The site on this Pseudomonas serine/threonine-protein kinase poses a problem of mixed chemistry. It is largely helical, with aliphatic side chains lying close to histidines, serine and charged residues, so a binder must cover nonpolar surface while accommodating polar groups. All structures and binding effects described here are computed, and none has been measured.

Target sequence: MNIDIPGYDIEGEIGEGAMANVYLATQRSLERKVALKVMAAALAADPTFCERFLREGKTLARLSHPHTVTIHDIGNVGELYYMAMEYLPNGTLKERIAAGLSPEQGLIYIRQIASALGYAHGLGLVHRDVKPANILFRADGTAVLSDFGIAKSLDDRTQFTQAGFAVGTPSYMSPEQARG

Starting 68-residue minibinder: MSEKEKQFKKLVKAVKKRFKEEGIDYSPSLEEAVDEAASLAVKVGILNVELSIDEVTETFVEAIKKQQ

Predicted structure:
Amino acid sequence: MNIDIPGYDIEGEIGEGAMANVYLATQRSLERKVALKVMAAALAADPTFCERFLREGKTLARLSHPHTVTIHDIGNVGELYYMAMEYLPNGTLKERIAAGLSPEQGLIYIRQIASALGYAHGLGLVHRDVKPANILFRADGTAVLSDFGIAKSLDDRTQFTQAGFAVGTPSYMSPEQARG
Amino acid sequence: MSEKEKQFKKLVKAVKKRFKEEGIDYSPSLEEAVDEAASLAVKVGILNVELSIDEVTETFVEAIKKQQ
Repeated sequence: MNIDIPGYDIEGEIGEGAMANVYLATQRSLERKVALKVMAAALAADPTFCERFLREGKTLARLSHPHTVTIHDIGNVGELYYMAMEYLPNGTLKERIAAGLSPEQGLIYIRQIASALGYAHGLGLVHRDVKPANILFRADGTAVLSDFGIAKSLDDRTQFTQAGFAVGTPSYMSPEQARG
Repeated sequence: MSEKEKQFKKLVKAVKKRFKEEGIDYSPSLEEAVDEAASLAVKVGILNVELSIDEVTETFVEAIKKQQ
């Protein structure tokens, strides 16, 4: 990829989405690895999304909780908007569920994330995409809520209930598709 | 209604009841936190619903209450 953000050496893409791509990068000044979230170029043409990206990034930077991801920096170079975050290479909760997760371990992780959600919502911050794939782990095994949404992508309670609870069901709720 | 949808609704109702019993305002932001935590618990699929609901309810109430 041809992303060039001064101060960061891009090592590779580790996540891709409609709203943003996530890269593994080295922050030169501190010689540390970061997860570098870069807003999709198509959205950068819309000032509304750019304003939201910066505002939400500043709010996310206020997070200080054992079970929320640490935001290191947010900014832009021209129309290239980015957020540097704590890099957590210890897998996702989705992967741990697939590998076999005991009920006792599951309850521990759910407690940790519930604490993070209570904390974040108490600050007026809404995580818009809470799912096992967005829960990462620190080296000491603690669960970390990550990948806070930049734009409002989650729908009201009704759509969330339908989309979130049909195992393997398509997220679009199409009449022709309901496969898990 | 699927089993997971039943588990979700049962858990949310139990947590809300406990917050009311403790005199804690069930604000829109608290409701969102509880809904997201309950959705995650159901997606994880960790425990027997009847026994887990009491433990998970207590876990959520304690964890979220500390942050308010």

The binder meets the target mainly through its second and third helices and the loop between them. Every substitution is made in the binder, and each variant is built from and compared with the baseline, the best design so far.

## Variant 1: positions 25 and 43

Aspartate 25 to glutamate with lysine 43 to glutamine is predicted to be about neutral for binding. Loop position 25 has no steady target contact in either form. Gln43, in helix 2, still rests on the target's Pro132, adding contact with Lys131 and a hydrogen bond to the Val130 backbone, without evident benefit. The starting design remains the baseline.

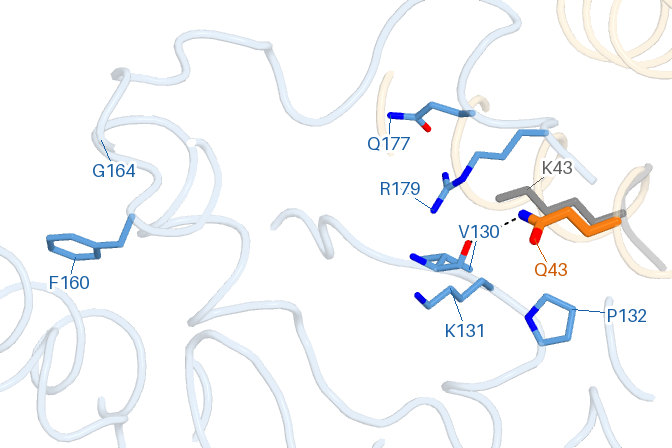
Lysine 43 to glutamine near target Val130, Lys131 and Pro132, with the old side chain gray, the new one orange and target residues blue. Here and below, any dashes link polar atoms that lie close in one sampled model; only those that persist from model to model count as bonds in the text.

## Variant 2: positions 44 and 68

Per the model, valine 44 to leucine with glutamine 68 to tyrosine probably lowers affinity sharply. Leu44 keeps the target's Ile97 and Ile110 and also reaches Leu93, while terminal Tyr68 lies against Gly118 without glutamine's hydrogen bond to that backbone. Crowding at 44 or the lost bond could be responsible; neither substitution is kept.

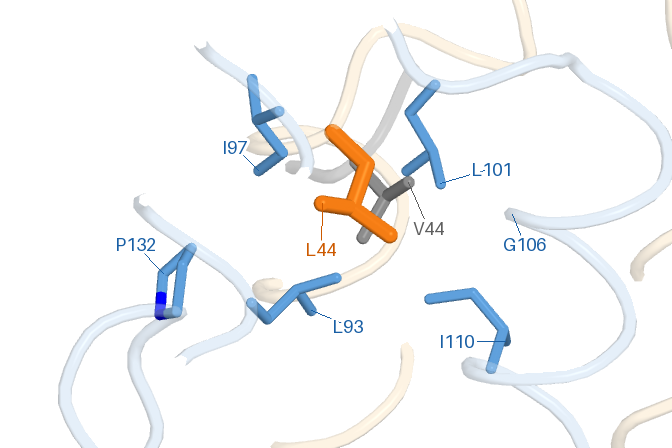
Valine 44 to leucine among target Leu93, Ile97 and Ile110.

## Variant 3: positions 33 and 41

According to the structural model, alanine 33 to methionine with alanine 41 to arginine greatly decreases binding. In the baseline these helix 2 alanines face the target, Ala33 at Leu117 and His121, Ala41 at Ile110. The variant cannot be placed reliably, perhaps because long side chains hold the helix away from the surface.

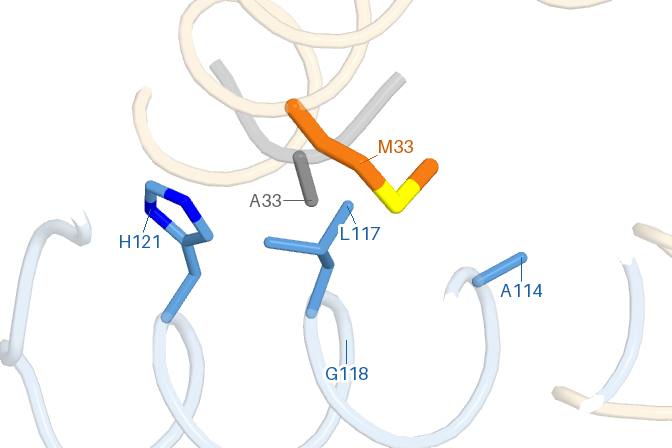
Alanine 33 to methionine, overlaid on the earlier pose, near target Leu117 and His121.

## Variant 4: positions 8, 37, 41 and 55

With phenylalanine 8 to serine, alanine 37 to valine, alanine 41 to phenylalanine and glutamate 55 to leucine, predicted binding comes out far weaker than for the baseline. No dependable pose emerges. Phe8 only grazes the target and Glu55 has no steady contact, whereas Ala37 and Ala41 sit against its Ala114 and Ile110. Added bulk there is one plausible cause, and damage to the binder's own fold is another.

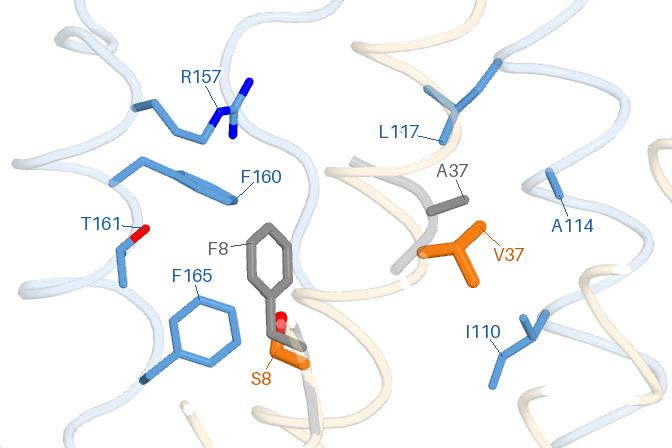
Alanine 37 to valine and phenylalanine 8 to serine, overlaid on the earlier pose, with target Ile110, Ala114 and Thr161.

## Variant 5: positions 48 and 67

Asparagine 48 to serine with glutamine 67 to glutamate is predicted to favor binding. Loop residue 48, previously without steady contact, now brushes the target's Pro103. Glu67, in helix 3, retains glutamine's hydrogen bond to Ser115 and its packing against Ser115, Gly118 and Tyr119, and adds a hydrogen bond to His65. The binder's Lys43 also gains one to the Val130 backbone. A carboxylate is a natural partner for histidine and serine donors, although the credit cannot be divided. Both substitutions enter the baseline.

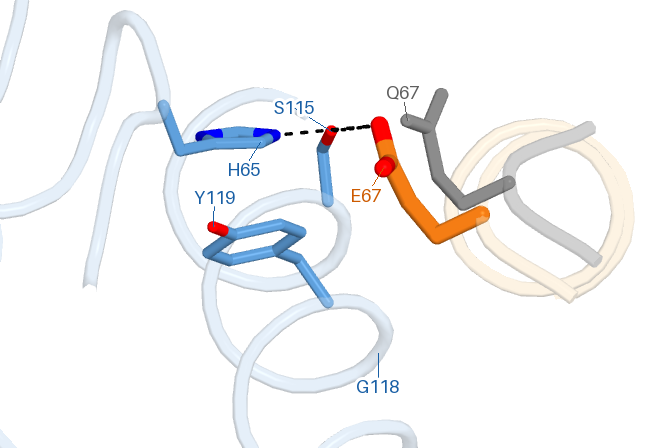
Glutamine 67 to glutamate beside target His65, Ser115, Gly118 and Tyr119.

## Variant 6: position 51

Per the model, leucine 51 to isoleucine probably boosts affinity. Both isomers pack from the loop against the target's Pro103 and Leu107, so the contacts do not explain the gain. Branching nearer the backbone may fit this surface better or steady the loop. Ile51 is carried forward.

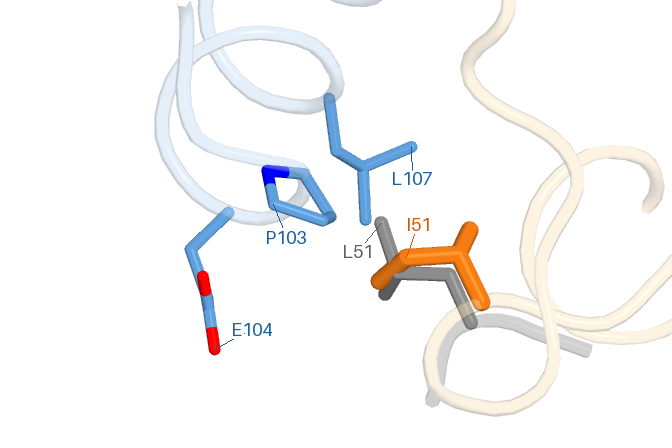
Leucine 51 to isoleucine near target Pro103, Glu104 and Leu107.

## Variant 7: position 51

According to the structural model, isoleucine 51 to alanine decreases binding. Steady contact with the target's Pro103 and Leu107 disappears, suggesting that a methyl group is too short to cover this nonpolar patch. Isoleucine stays.

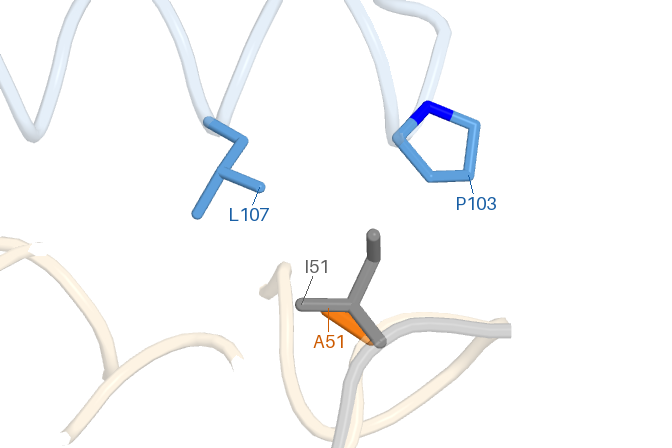
Isoleucine 51 to alanine beside target Pro103 and Leu107.

## Variant 8: positions 39 and 51

With serine 39 to leucine and isoleucine 51 to leucine, modelled binding comes out weaker. Leu39 finds new contacts with the target's Phe160 and Phe165, and Leu51 keeps Pro103 and Leu107. However, the pose shifts, and the binder's Ser29 and Glu36 lose hydrogen bonds to the target backbone. Restoring the less favored leucine at 51 may itself explain the decline, so Leu39 cannot be judged separately.

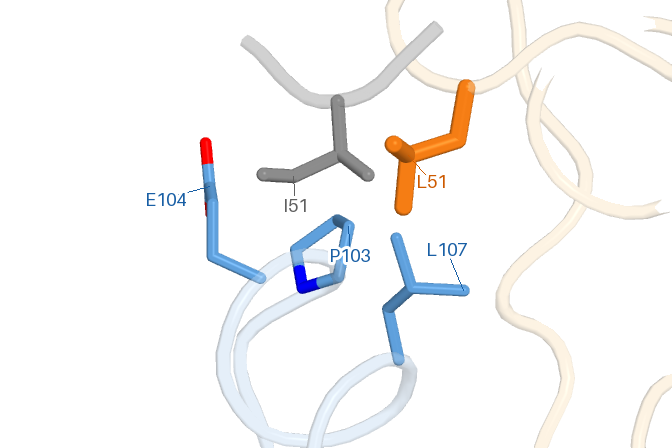
Isoleucine 51 to leucine near target Pro103, Glu104 and Leu107.

## Variant 9: positions 46, 55, 64 and 67

The combination of isoleucine 46 to aspartate, glutamate 55 to aspartate, isoleucine 64 to valine and glutamate 67 to aspartate is predicted to be strongly unfavorable. The binder's placement becomes uncertain. Baseline Ile46 covers the target's Pro103, Gly106, Leu107 and Ile110, where a carboxylate would probably be costly to bury. The other substitutions shorten side chains that reach Leu107, Ala114 and the His65–Ser115 pair, and may also contribute.

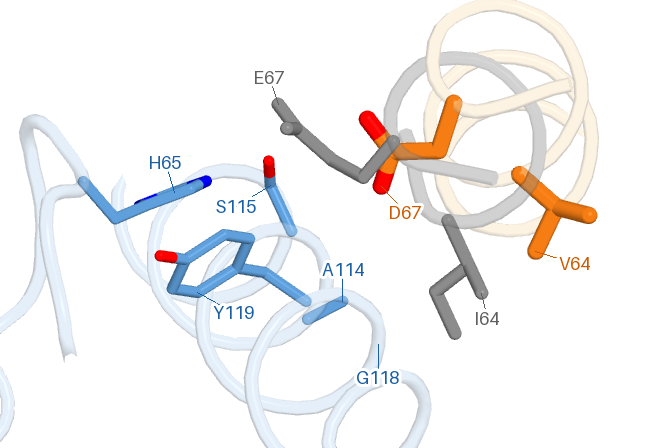
Glutamate 67 to aspartate and isoleucine 64 to valine near target His65, Ala114 and Ser115.

## Variant 10: position 36

Per the model, glutamate 36 to proline probably lowers affinity severely. Glu36 lies against the target's Leu117, Arg128 and Val130, hydrogen bonding to His121 and the Arg128 backbone; proline retains only the Val130 contact. The binder's Ser29 and Leu40 also lose interactions. Proline lacks the amide hydrogen that a helix needs, so distortion of helix 2 may matter more than the lost side chain.

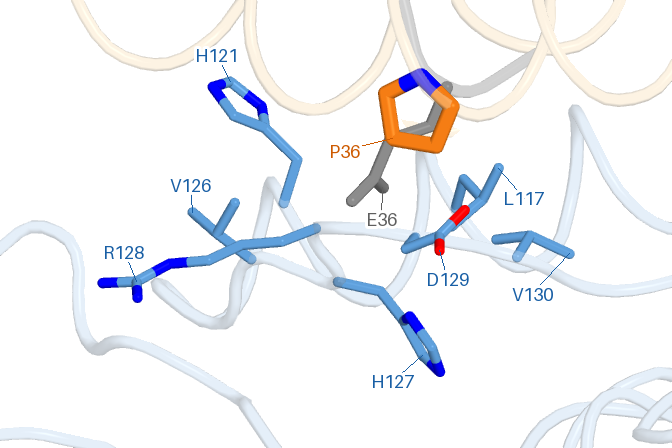
Glutamate 36 to proline near target Leu117, His121, Arg128 and Val130.

## Variant 11: position 60

According to the structural model, phenylalanine 60 to aspartate greatly decreases binding. Phe60 extends from helix 3 onto the target's Ile110 and Ala114, and the variant has no credible pose. These residues offer a carboxylate nothing to replace its water, so burying the charge is the likely difficulty.

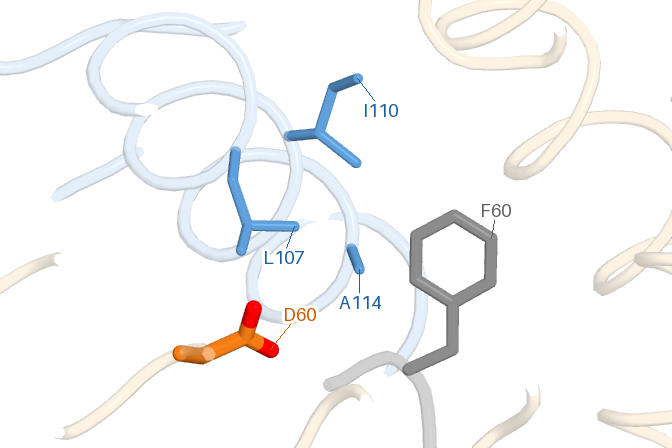
Phenylalanine 60 to aspartate, overlaid on the earlier pose, near target Leu107, Ile110 and Ala114.

## Variant 12: positions 33, 36, 37 and 67

With alanine 33 to phenylalanine, glutamate 36 to proline, alanine 37 to serine and glutamate 67 to asparagine, predicted binding comes out far weaker. The complex is too uncertain to show new contacts. Pro36, already damaging alone, could suffice, obscuring the effects of a ring facing the target's Leu117, a hydroxyl facing Ala114 and a shorter side chain facing Ser115.

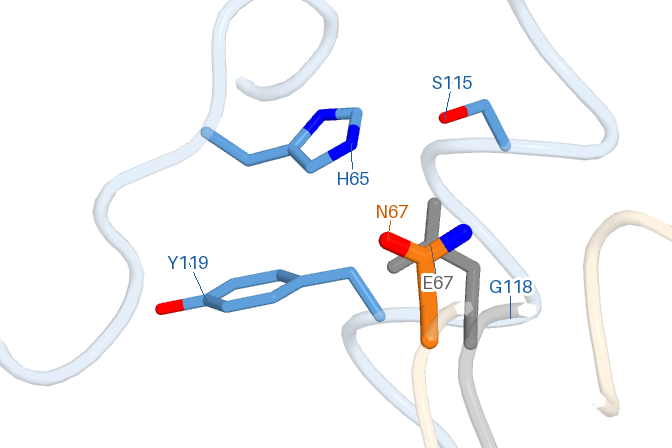
Glutamate 67 to asparagine near target His65, Ser115 and Tyr119.

## Variant 13: positions 32, 41, 50 and 67

Together, glutamate 32 to glutamine, alanine 41 to glycine, glutamate 50 to arginine and glutamate 67 to threonine are predicted to be highly unfavorable. Arg50 forms a salt bridge with the target's Glu104, but Gln32 loses Val126 and Gly41 scarcely reaches Ile110. Thr67 exchanges the hydrogen bonds to His65 and Ser115 for one to the Tyr119 backbone. These losses, or glycine's loosening of helix 2, apparently outweigh any gain from the ion pair.

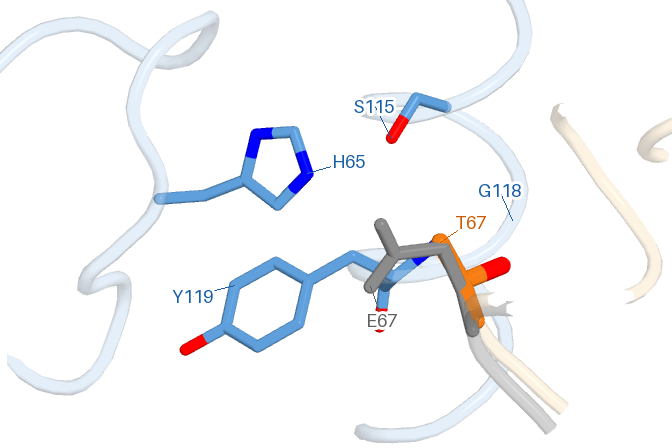
Glutamate 67 to threonine beside target His65, Ser115 and Tyr119.

## Variant 14: positions 43 and 63

Per the model, lysine 43 to tryptophan with alanine 63 to proline probably lowers affinity by a wide margin. Trp43 keeps the target's Pro132 but loses the hydrogen bond to the Val130 backbone. Pro63 keeps Ser115 and trades Ala114 for Arg111. The pose shifts, which could reflect either the bulky indole or a proline kinking helix 3.

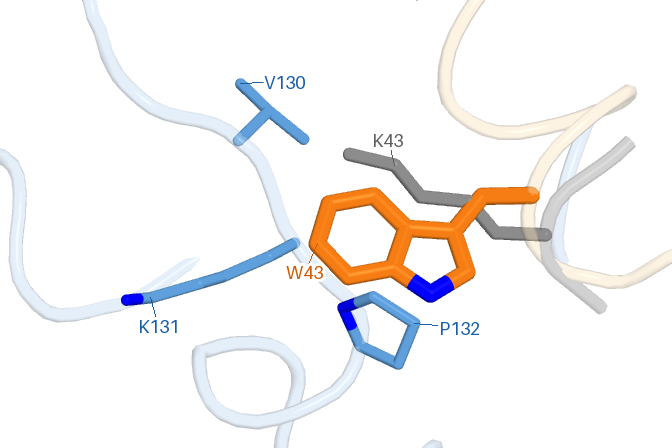
Lysine 43 to tryptophan near target Val130, Lys131 and Pro132.

## Variant 15: positions 29, 33, 36 and 41

According to the structural model, serine 29 to glutamate, alanine 33 to valine, glutamate 36 to leucine and alanine 41 to leucine together decrease binding drastically. No trustworthy arrangement is found. Baseline Ser29 and Glu36 both hydrogen bond to the target's His121, and the alanines facing Leu117 and Ile110 are again enlarged. Crowding is a reasonable but unisolated explanation.

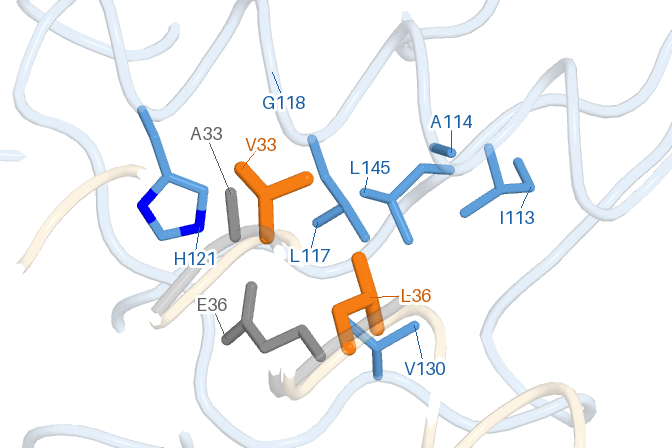
Glutamate 36 to leucine and alanine 33 to valine, overlaid on the earlier pose, near target Leu117, His121 and Val130.

## Variant 16: positions 32, 40, 64 and 67

With glutamate 32 to aspartate, leucine 40 to alanine, isoleucine 64 to leucine and glutamate 67 to asparagine, computed binding comes out much weaker. Leu40 nestles among the target's Ile113, Val130, Lys131, Pro132 and Ile135, whereas alanine only skims Ile110 and Val130, probably leaving a cavity. Blame may be shared, since Asp32 loses Val126, Leu64 loosens from Ala114 and Asn67 loses His65.

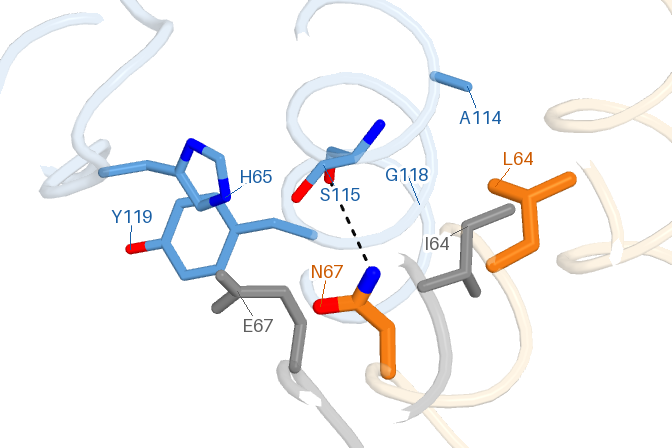
Glutamate 67 to asparagine and isoleucine 64 to leucine near target His65, Ala114, Ser115 and Gly118.

## Variant 17: positions 51 and 67

Isoleucine 51 to methionine with glutamate 67 to arginine is predicted to be very unfavorable. Met51 keeps the target's Leu107 but loses Pro103. Arg67 leaves His65 and Ser115 for Gly122 and a hydrogen bond to the Gly118 backbone, while the binder's Ala63 loses Ala114 and Ser115. A long cation seems poorly suited to glutamate's place, though methionine may contribute.

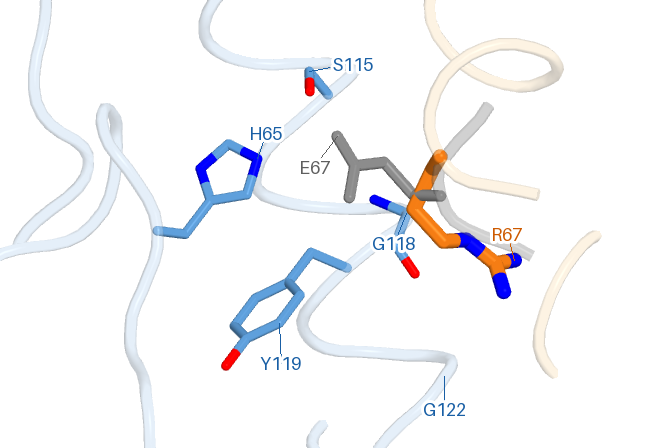
Glutamate 67 to arginine near target His65, Ser115, Gly118 and Gly122.

## Variant 18: positions 36, 43, 46 and 60

Per the model, glutamate 36 to aspartate, lysine 43 to glutamine, isoleucine 46 to valine and phenylalanine 60 to isoleucine together probably boost affinity. Asp36 and Gln43 lose their predecessors' hydrogen bonds, keeping the target's Leu117 and Val130, and Pro132, respectively. Val46 retains only Gly106, and Ile60 lightly touches Ile110 and Ala114. Meanwhile the binder's Ser29 switches its hydrogen bond from the backbone of His121 to the side chain, and Leu30 packs against that histidine and bonds to it through its own backbone. Smaller side chains may let helix 2 settle better, but the contacts explain the gain only partly. All four substitutions are kept.

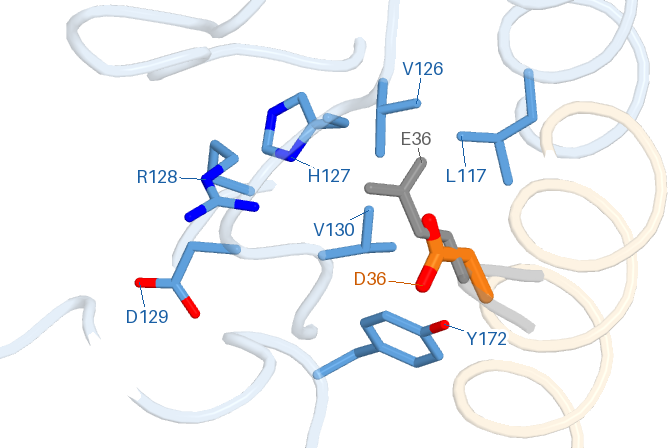
Glutamate 36 to aspartate near target Leu117, Arg128 and Val130.

## The design and its target

Variant 18 is the best design overall, with a confidently modelled interface and predicted binding far better than at the start. It carries Asp36, Gln43, Val46, Ser48, Ile51, Ile60 and Glu67.

Final sequence: MSEKEKQFKKLVKAVKKRFKEEGIDYSPSLEEAVDDAASLAVQVGVLSVEISIDEVTETIVEAIKKEQ

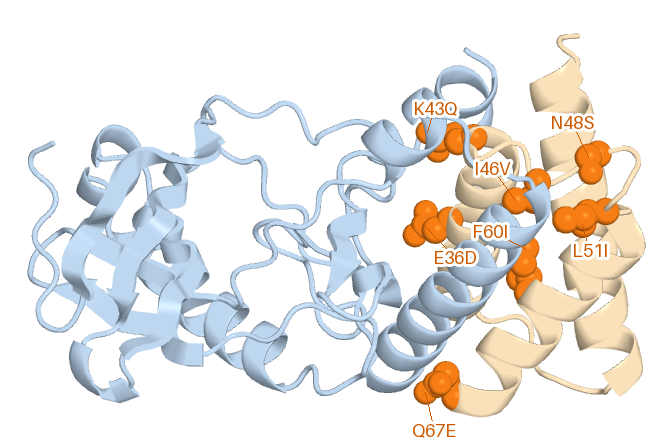
The final complex, with the target pale blue, the binder pale orange and side chains that differ from the start as orange spheres.

The predictions favor a compact nonpolar face on the binder. Leu40 sits among the target's Ile113, Val130 and Ile135, and Val44 against Leu93, Ile97 and Ile110. Alanines at 33, 37, 41 and 63 approach the target closely; their replacements all fare poorly, though never in isolation. The clearest preference is at 51, where isoleucine outperforms leucine and alanine against Pro103 and Leu107. Positions 46 and 60 appear to need nonpolar side chains, but not necessarily large ones.

At the edges, the models favor polar partners: Ser29 and the Leu30 backbone for the target's His121, and Glu67 for His65 and Ser115. Position 36 accepts either acidic residue. They argue against proline within the contacting helices, charge facing Ile110 and added bulk at the close-fitting alanines. Extra contacts alone are a poor guide to predicted affinity here.